User: The target is the serine-protein kinase RsbW from Cytophagales: MKYSIKVPCCKSKLKTIRSFVDDTLGQYIISDIDLNMLVLAVDEVCANLIVHADKENHLSEECIVLNILVRKNTIVFEVIDFKDHGFDFSNYQEPKLDDLIKSRRKGGLGLMLVRRIMDDVEFKTTNSLNVCRMVKKMPVVNA
The starting binder is a nanobody: EVQLVESGGGLVQAGGSLRLSCVASGINSSLNSAAWYRQPPGNERDWVATILDDIPSYADSVKGRFTVSRDNAKNTLYLQMNSLEPEDTATYYCWDNSRRIWGQGTLVTVSS

Predicted structure:
Amino acid sequence: MKYSIKVPCCKSKLKTIRSFVDDTLGQYIISDIDLNMLVLAVDEVCANLIVHADKENHLSEECIVLNILVRKNTIVFEVIDFKDHGFDFSNYQEPKLDDLIKSRRKGGLGLMLVRRIMDDVEFKTTNSLNVCRMVKKMPVVNA
Amino acid sequence: EVQLVESGGGLVQAGGSLRLSCVASGINSSLNSAAWYRQPPGNERDWVATILDDIPSYADSVKGRFTVSRDNAKNTLYLQMNSLEPEDTATYYCWDNSRRIWGQGTLVTVSS
């Protein structure tokens, strides 16, 4: 089953995105720990996108689309930044342990955490879209 | 306890319109996060639309034809269905996301 929400690209909508993941997946038999980790991963990707758009003063011009695809043994999250030209996730690199200790950059642990939560993370940039696709392999049973 | 009651279903010809209502009753019956689902005859329940923090979202199959809305004063969720197709034939259910409860459903039949 596919669920989708489109929100303006702004920090006040991070709560709406978190609620959409939680409420959508709460109808399935998923542990609170797993659900909270999935919410955290989606929140981190969306937060990084919003922070980048804010620094570029593009917040009013962008929308975030979140797709949740629920299958028998997988959950797929697609975070789509709709803009003519925007933030490019393909430049993200996981920090090394030494870099983490010495680094004071905000959000530096977040996308590394996403890669630890998810079984697969793919970033893709097209002409007018940035897409982050996250796959979690887990049993999904209706409650 | 909160209960959800759907109404407005019926028989309609293809190309026609219907408006579904879902009334929440009981103590603390507000519908901040609520959704419409549908179950076609002999099939699984499909997501139709959600309204969350006054932001509507839609399944691809109904986008542009269906409109979800909410009246907080009446604790009522609406689904305006336009340009109905035979494939829209289903029992339509109201879902309260925060309380994880279903309504009883209302049958919509679209004839060609």
How does it sit on the target?

Expert: Every structure and binding outcome here is a prediction from a modeled complex, not a measurement. Numbering is sequential along each chain, not an antibody scheme.

The nanobody covers a target strand and the neighboring helix. In CDR2, L52 rests against target T16, S19 and F20, D53 hydrogen-bonds to T16, and I55 and S57 reach the strand around I5. Framework Y37 and W47 meet target Y3. S33 in CDR1 and N97 in CDR3 contact target D23, while the binder's W95 and R100 lie against Q27 and G26, respectively. This design is the first baseline.

User: What does I55T do to the binder?

Expert: Predicted affinity decreases sharply. I55 nestles among target I5, V7, K13 and T16, whereas the threonine variant has no reliable placement. A smaller, polar side chain probably covers this largely nonpolar patch poorly.

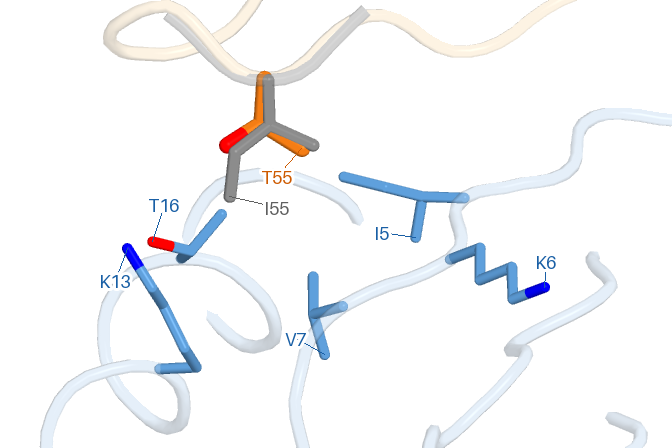
I55T overlaid on the earlier pose near target I5, V7, K13 and T16, with the old side chain gray, the new one orange and target residues blue. These views use one predicted model apiece and draw its polar contacts as dashes; the text follows the consensus of the predictions, so the two can differ.

User: And S29A, in CDR1?

Expert: Computed binding goes up, making this the baseline. Neither serine nor alanine touches the target consistently. Binder Y37 gains contact with target Q27, but the contacts leave the cause unclear.

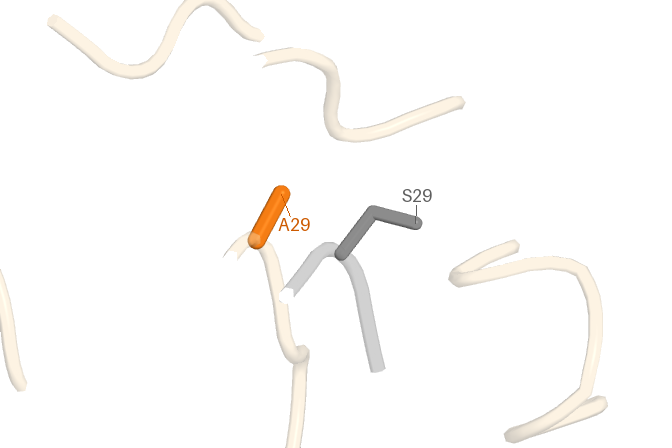
S29A, with no target residue close enough to draw.

User: What about L52N+D53E+Y58F?

Expert: Computed binding goes down steeply. In the baseline, L52 lies against target S19 and F20, D53 hydrogen-bonds to T16, and Y58 grazes S4. The variant cannot be positioned with confidence. Polar asparagine may suit F20 badly, but this variant cannot separate the replacements.

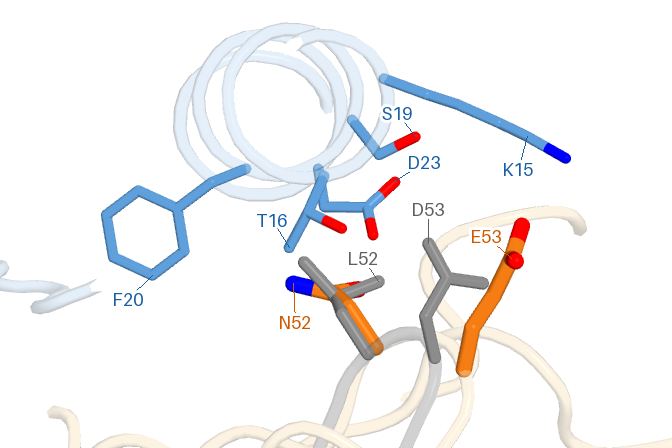
L52N and D53E overlaid on the earlier pose near target K15, T16, S19, F20 and D23.

User: How does N97F fare in CDR3?

Expert: It brings a large decrease in predicted affinity. N97 sits against target D23 and hydrogen-bonds to it; with phenylalanine, the binding arrangement is uncertain. A bulky nonpolar ring is plausibly a poor neighbor for that carboxylate.

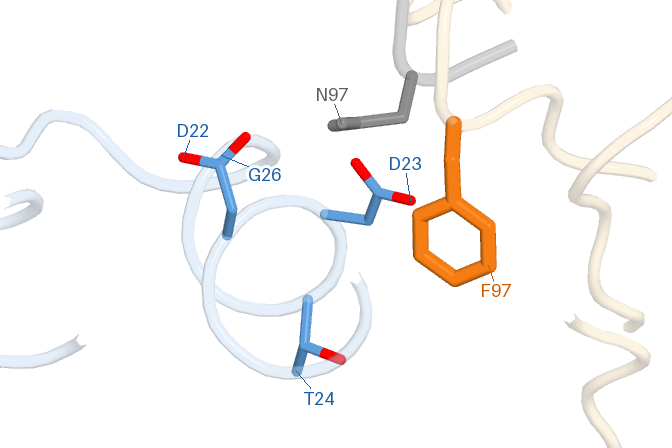
N97F near target D22, D23, T24 and G26.

User: What happens with S33K?

Expert: Predicted affinity decreases, so S33 stays. Serine hydrogen-bonds to target D23, while lysine only leans against it, forming no salt bridge despite the opposite charge. The short hydroxyl seems better placed than a long, flexible amine.

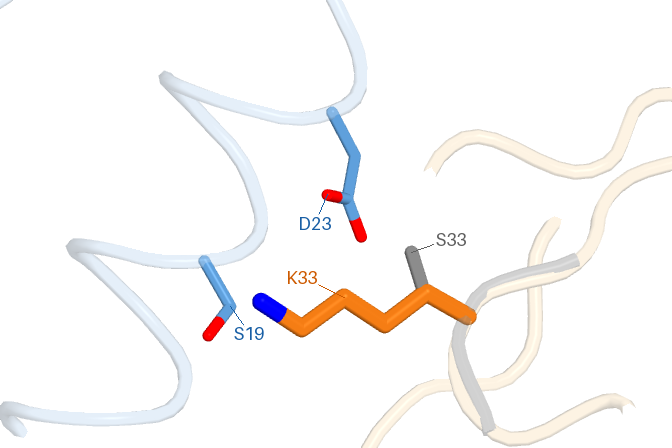
S33K beside target S19 and D23.

User: And L52V+D53S+S57T?

Expert: Computed binding goes far down, and the baseline holds. The original residues touch target S19 and F20, T16, and I5, respectively, but the variant finds no dependable fit. No single replacement can be blamed from this alone.

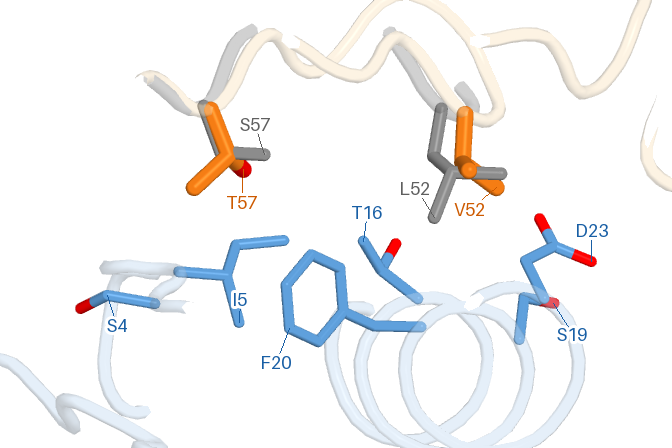
S57T and L52V overlaid on the earlier pose near target S4, I5, T16, S19, F20 and D23.

User: What does L52V do alone?

Expert: Predicted affinity increases, and V52 joins the baseline. Leucine contacts target S19 and F20; valine contacts T16 and S19. Its shape may sit more comfortably against the helix. The previous loss therefore seems to involve D53S, S57T or the combination.

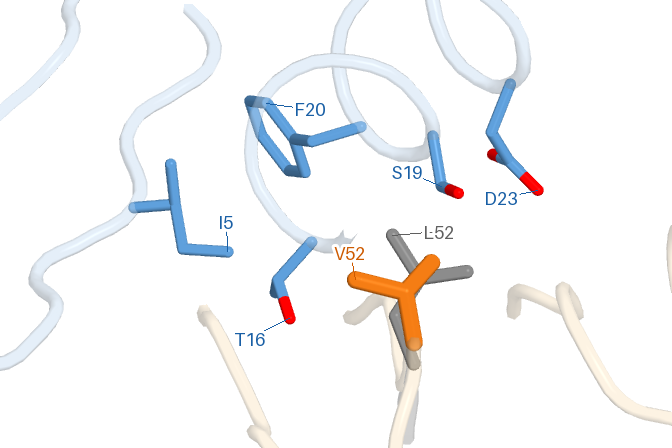
L52V near target I5, T16, S19, F20 and D23.

User: What about N97L?

Expert: Here computed binding goes down heavily. In this baseline, N97 hydrogen-bonds to target D22 and rests on D23, while leucine leaves the complex poorly defined. As with phenylalanine, hydrophobic bulk appears unwelcome beside these acids.

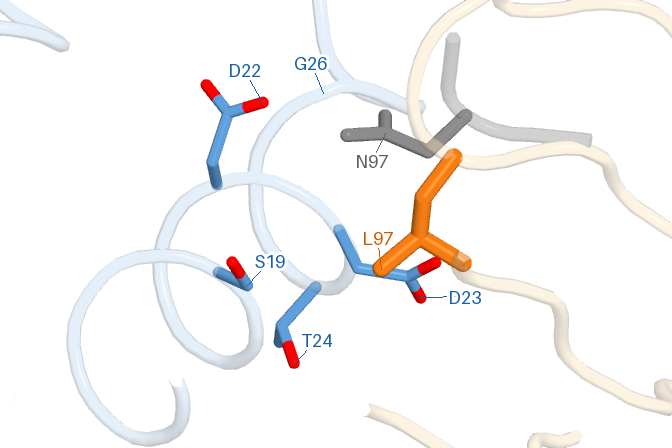
N97L overlaid on the earlier pose near target S19, D22, D23, T24 and G26.

User: And D53E by itself?

Expert: Computed binding goes up, so E53 is carried forward. Aspartate hydrogen-bonds to target T16. Glutamate, one carbon longer, lies along K15 and T16 and forms a salt bridge with K15, which likely explains the gain. Binder V52 also trades T16 for F20 and D23, and the backbone of binder A34 hydrogen-bonds to D23.

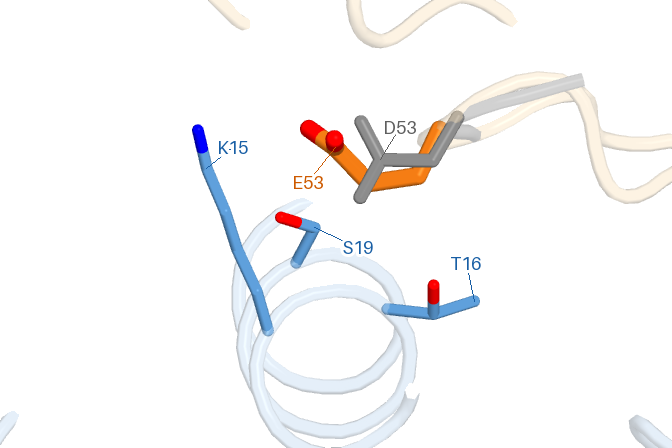
D53E beside target K15, T16 and S19.

User: How does S98K turn out?

Expert: Predicted affinity decreases, and the variant is set aside. Neither side chain has a lasting target contact. However, binder A34 and V52 lose their contacts with target D23, and binder R100 loses a salt bridge with target D32, suggesting an indirect effect.

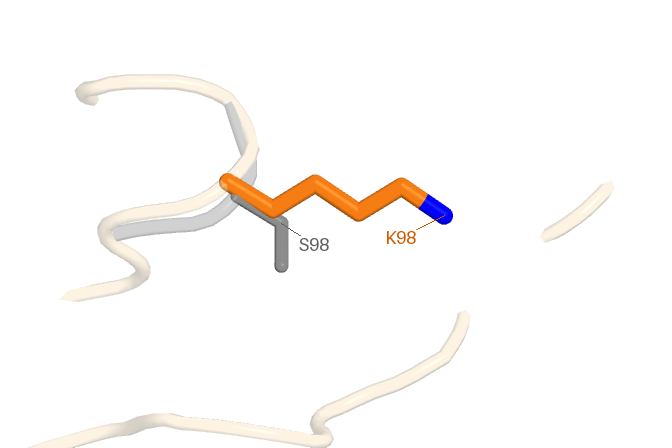
S98K, with no target residue within drawing range.

User: What does N97F do on this baseline?

Expert: Again, predicted affinity decreases greatly. Asparagine's hydrogen bond to target D22 and contact with D23 give way to an unreliable model of the complex. The CDR2 replacements do not appear to make the ring more acceptable.

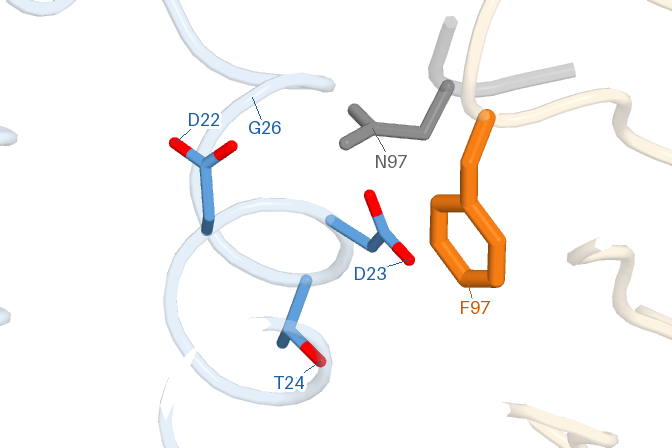
N97F beside target D22, D23, T24 and G26.

User: And Y58F alone?

Expert: Computed binding is essentially unchanged, and Y58 stays. Either ring only brushes target S4, so the hydroxyl seems to matter little. With D53E favorable alone, L52N becomes the likeliest cause of the loss in L52N+D53E+Y58F, though the baselines differ.

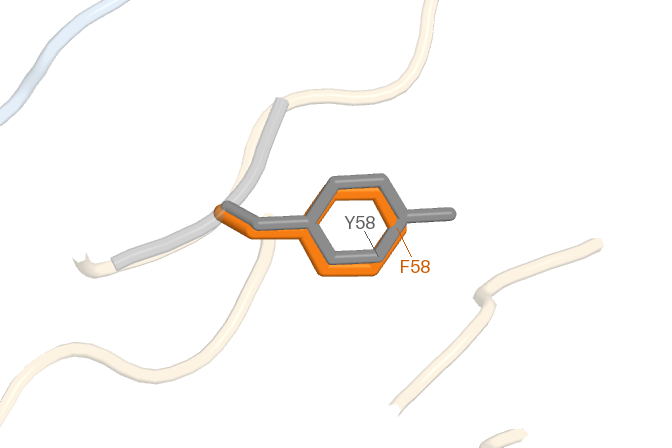
Y58F, with no target residue near enough to show.

User: What about R100P?

Expert: The result is a steep decrease in predicted affinity. R100 forms salt bridges with target D22 and D32 and lies over G26; the proline variant has no trustworthy orientation. Proline removes the charge and restricts the backbone, and either could be responsible.

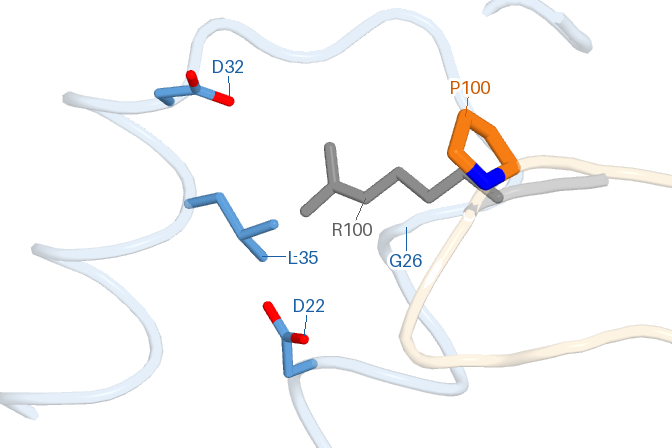
R100P overlaid on the earlier pose near target D22, G26, D32 and L35.

User: What comes of S57A+N97G+S98K?

Expert: Computed binding goes up, and all three enter the baseline. A57 keeps serine's contact with target I5. G97 gives up the hydrogen bond to target D22 and only skims D23, as K98 now does. Binder V52 regains T16 but leaves S19 and D23, and binder A34 loses its bond to D23.

Alanine may suit nonpolar I5, and glycine may relieve crowding, but neither is isolated, and S98K alone lowers predicted affinity. The hydrogen bond from N97 is evidently dispensable in this setting.

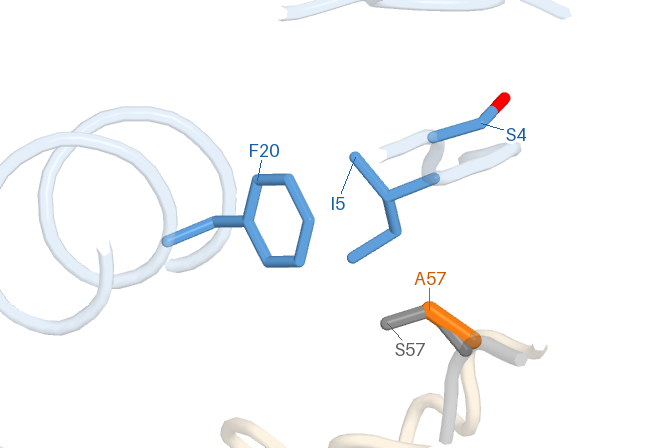
S57A near target S4, I5 and F20.

User: And V52A?

Expert: Predicted affinity holds about level, so valine remains. V52 touches target T16 and F20, while alanine keeps only F20. Binder E53 gains a hydrogen bond to target S19, perhaps compensating.

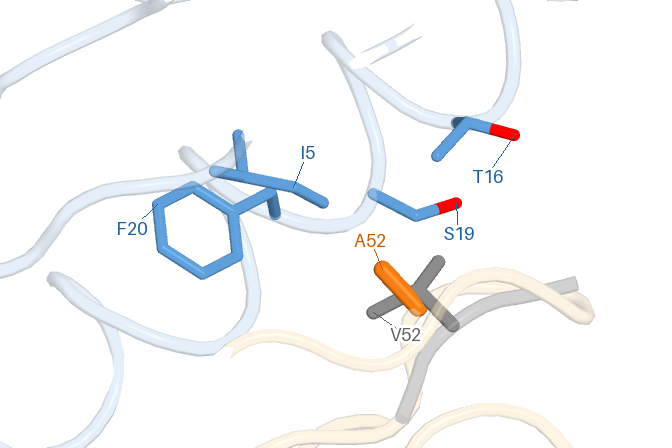
V52A near target I5, T16, S19 and F20.

User: What about V52I?

Expert: Computed binding hardly moves, and the baseline stands. Isoleucine adds target S19 to valine's T16 and F20, but binder E53 no longer lies snugly along K15 and T16. These changes may cancel. Since isoleucine is as large as leucine, size alone probably does not explain the earlier gain from L52V.

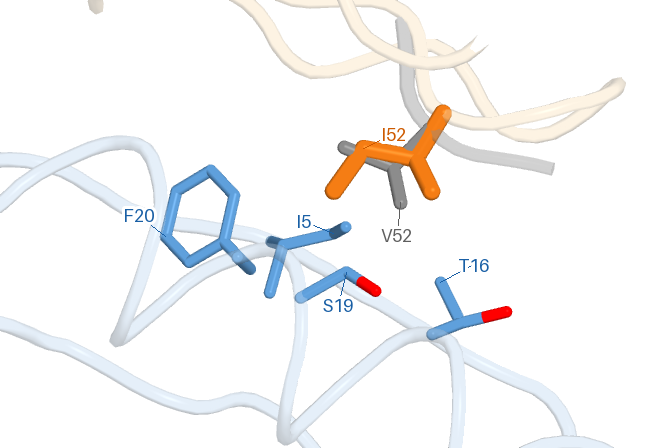
V52I near target I5, T16, S19 and F20.

User: And E53R?

Expert: Predicted affinity decreases drastically, so E53 is kept. Glutamate rests against target K15 and T16 and pairs with the charge of K15, whereas the arginine variant has no convincing placement. Reversing the charge presumably turns attraction into repulsion.

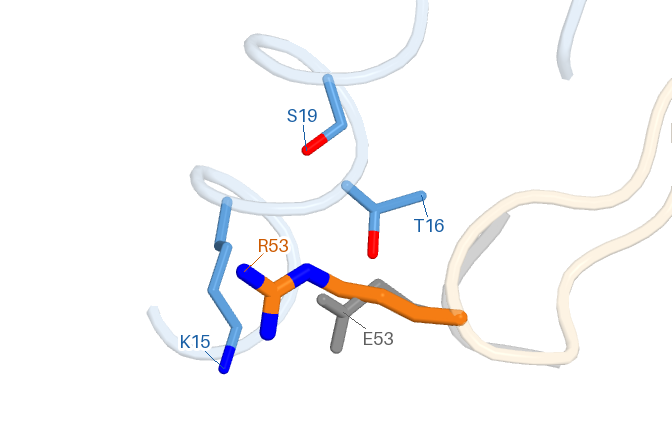
E53R overlaid on the earlier pose near target K15, T16 and S19.

User: Which design is best overall?

Expert: It carries S29A+L52V+D53E+S57A+N97G+S98K, with a confidently modeled interface and far higher predicted affinity than the start.
Its sequence is: EVQLVESGGGLVQAGGSLRLSCVASGINASLNSAAWYRQPPGNERDWVATIVEDIPAYADSVKGRFTVSRDNAKNTLYLQMNSLEPEDTATYYCWDGKRRIWGQGTLVTVSS

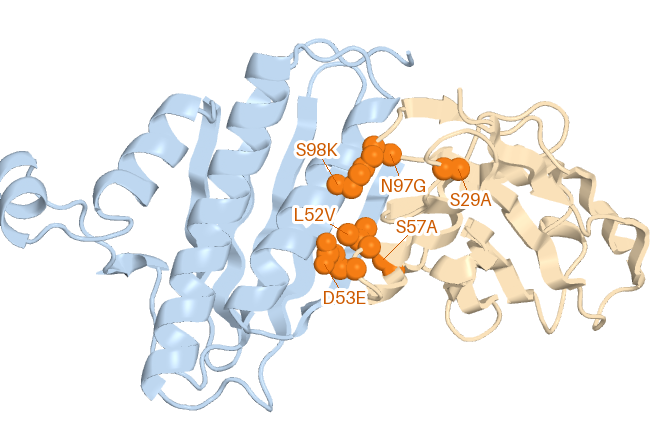
The whole final complex, with the target pale blue, the binder pale orange and side chains differing from the start as orange spheres.

User: What does this target want from a binder?

Expert: The predictions favor nonpolar cover near target I5 and F20, with matching charges along the helix. On the binder, that means isoleucine at 55 against target I5 and T16, and valine, alanine or isoleucine at 52 against F20. They favor glutamate at 53 for target K15, arginine at 100 for D22, and serine at 33 to hydrogen-bond with D23. Alanine at 29 helps for unclear reasons, while A57, G97 and K98 are supported only as a group.

Binder Y37, W47, T50 and W95 complete the interface around target Y3, F20 and Q27, though no variant tests them. The predictions argue against threonine at binder position 55, arginine at 53, lysine at 33, proline at 100 and bulky hydrophobic side chains at 97.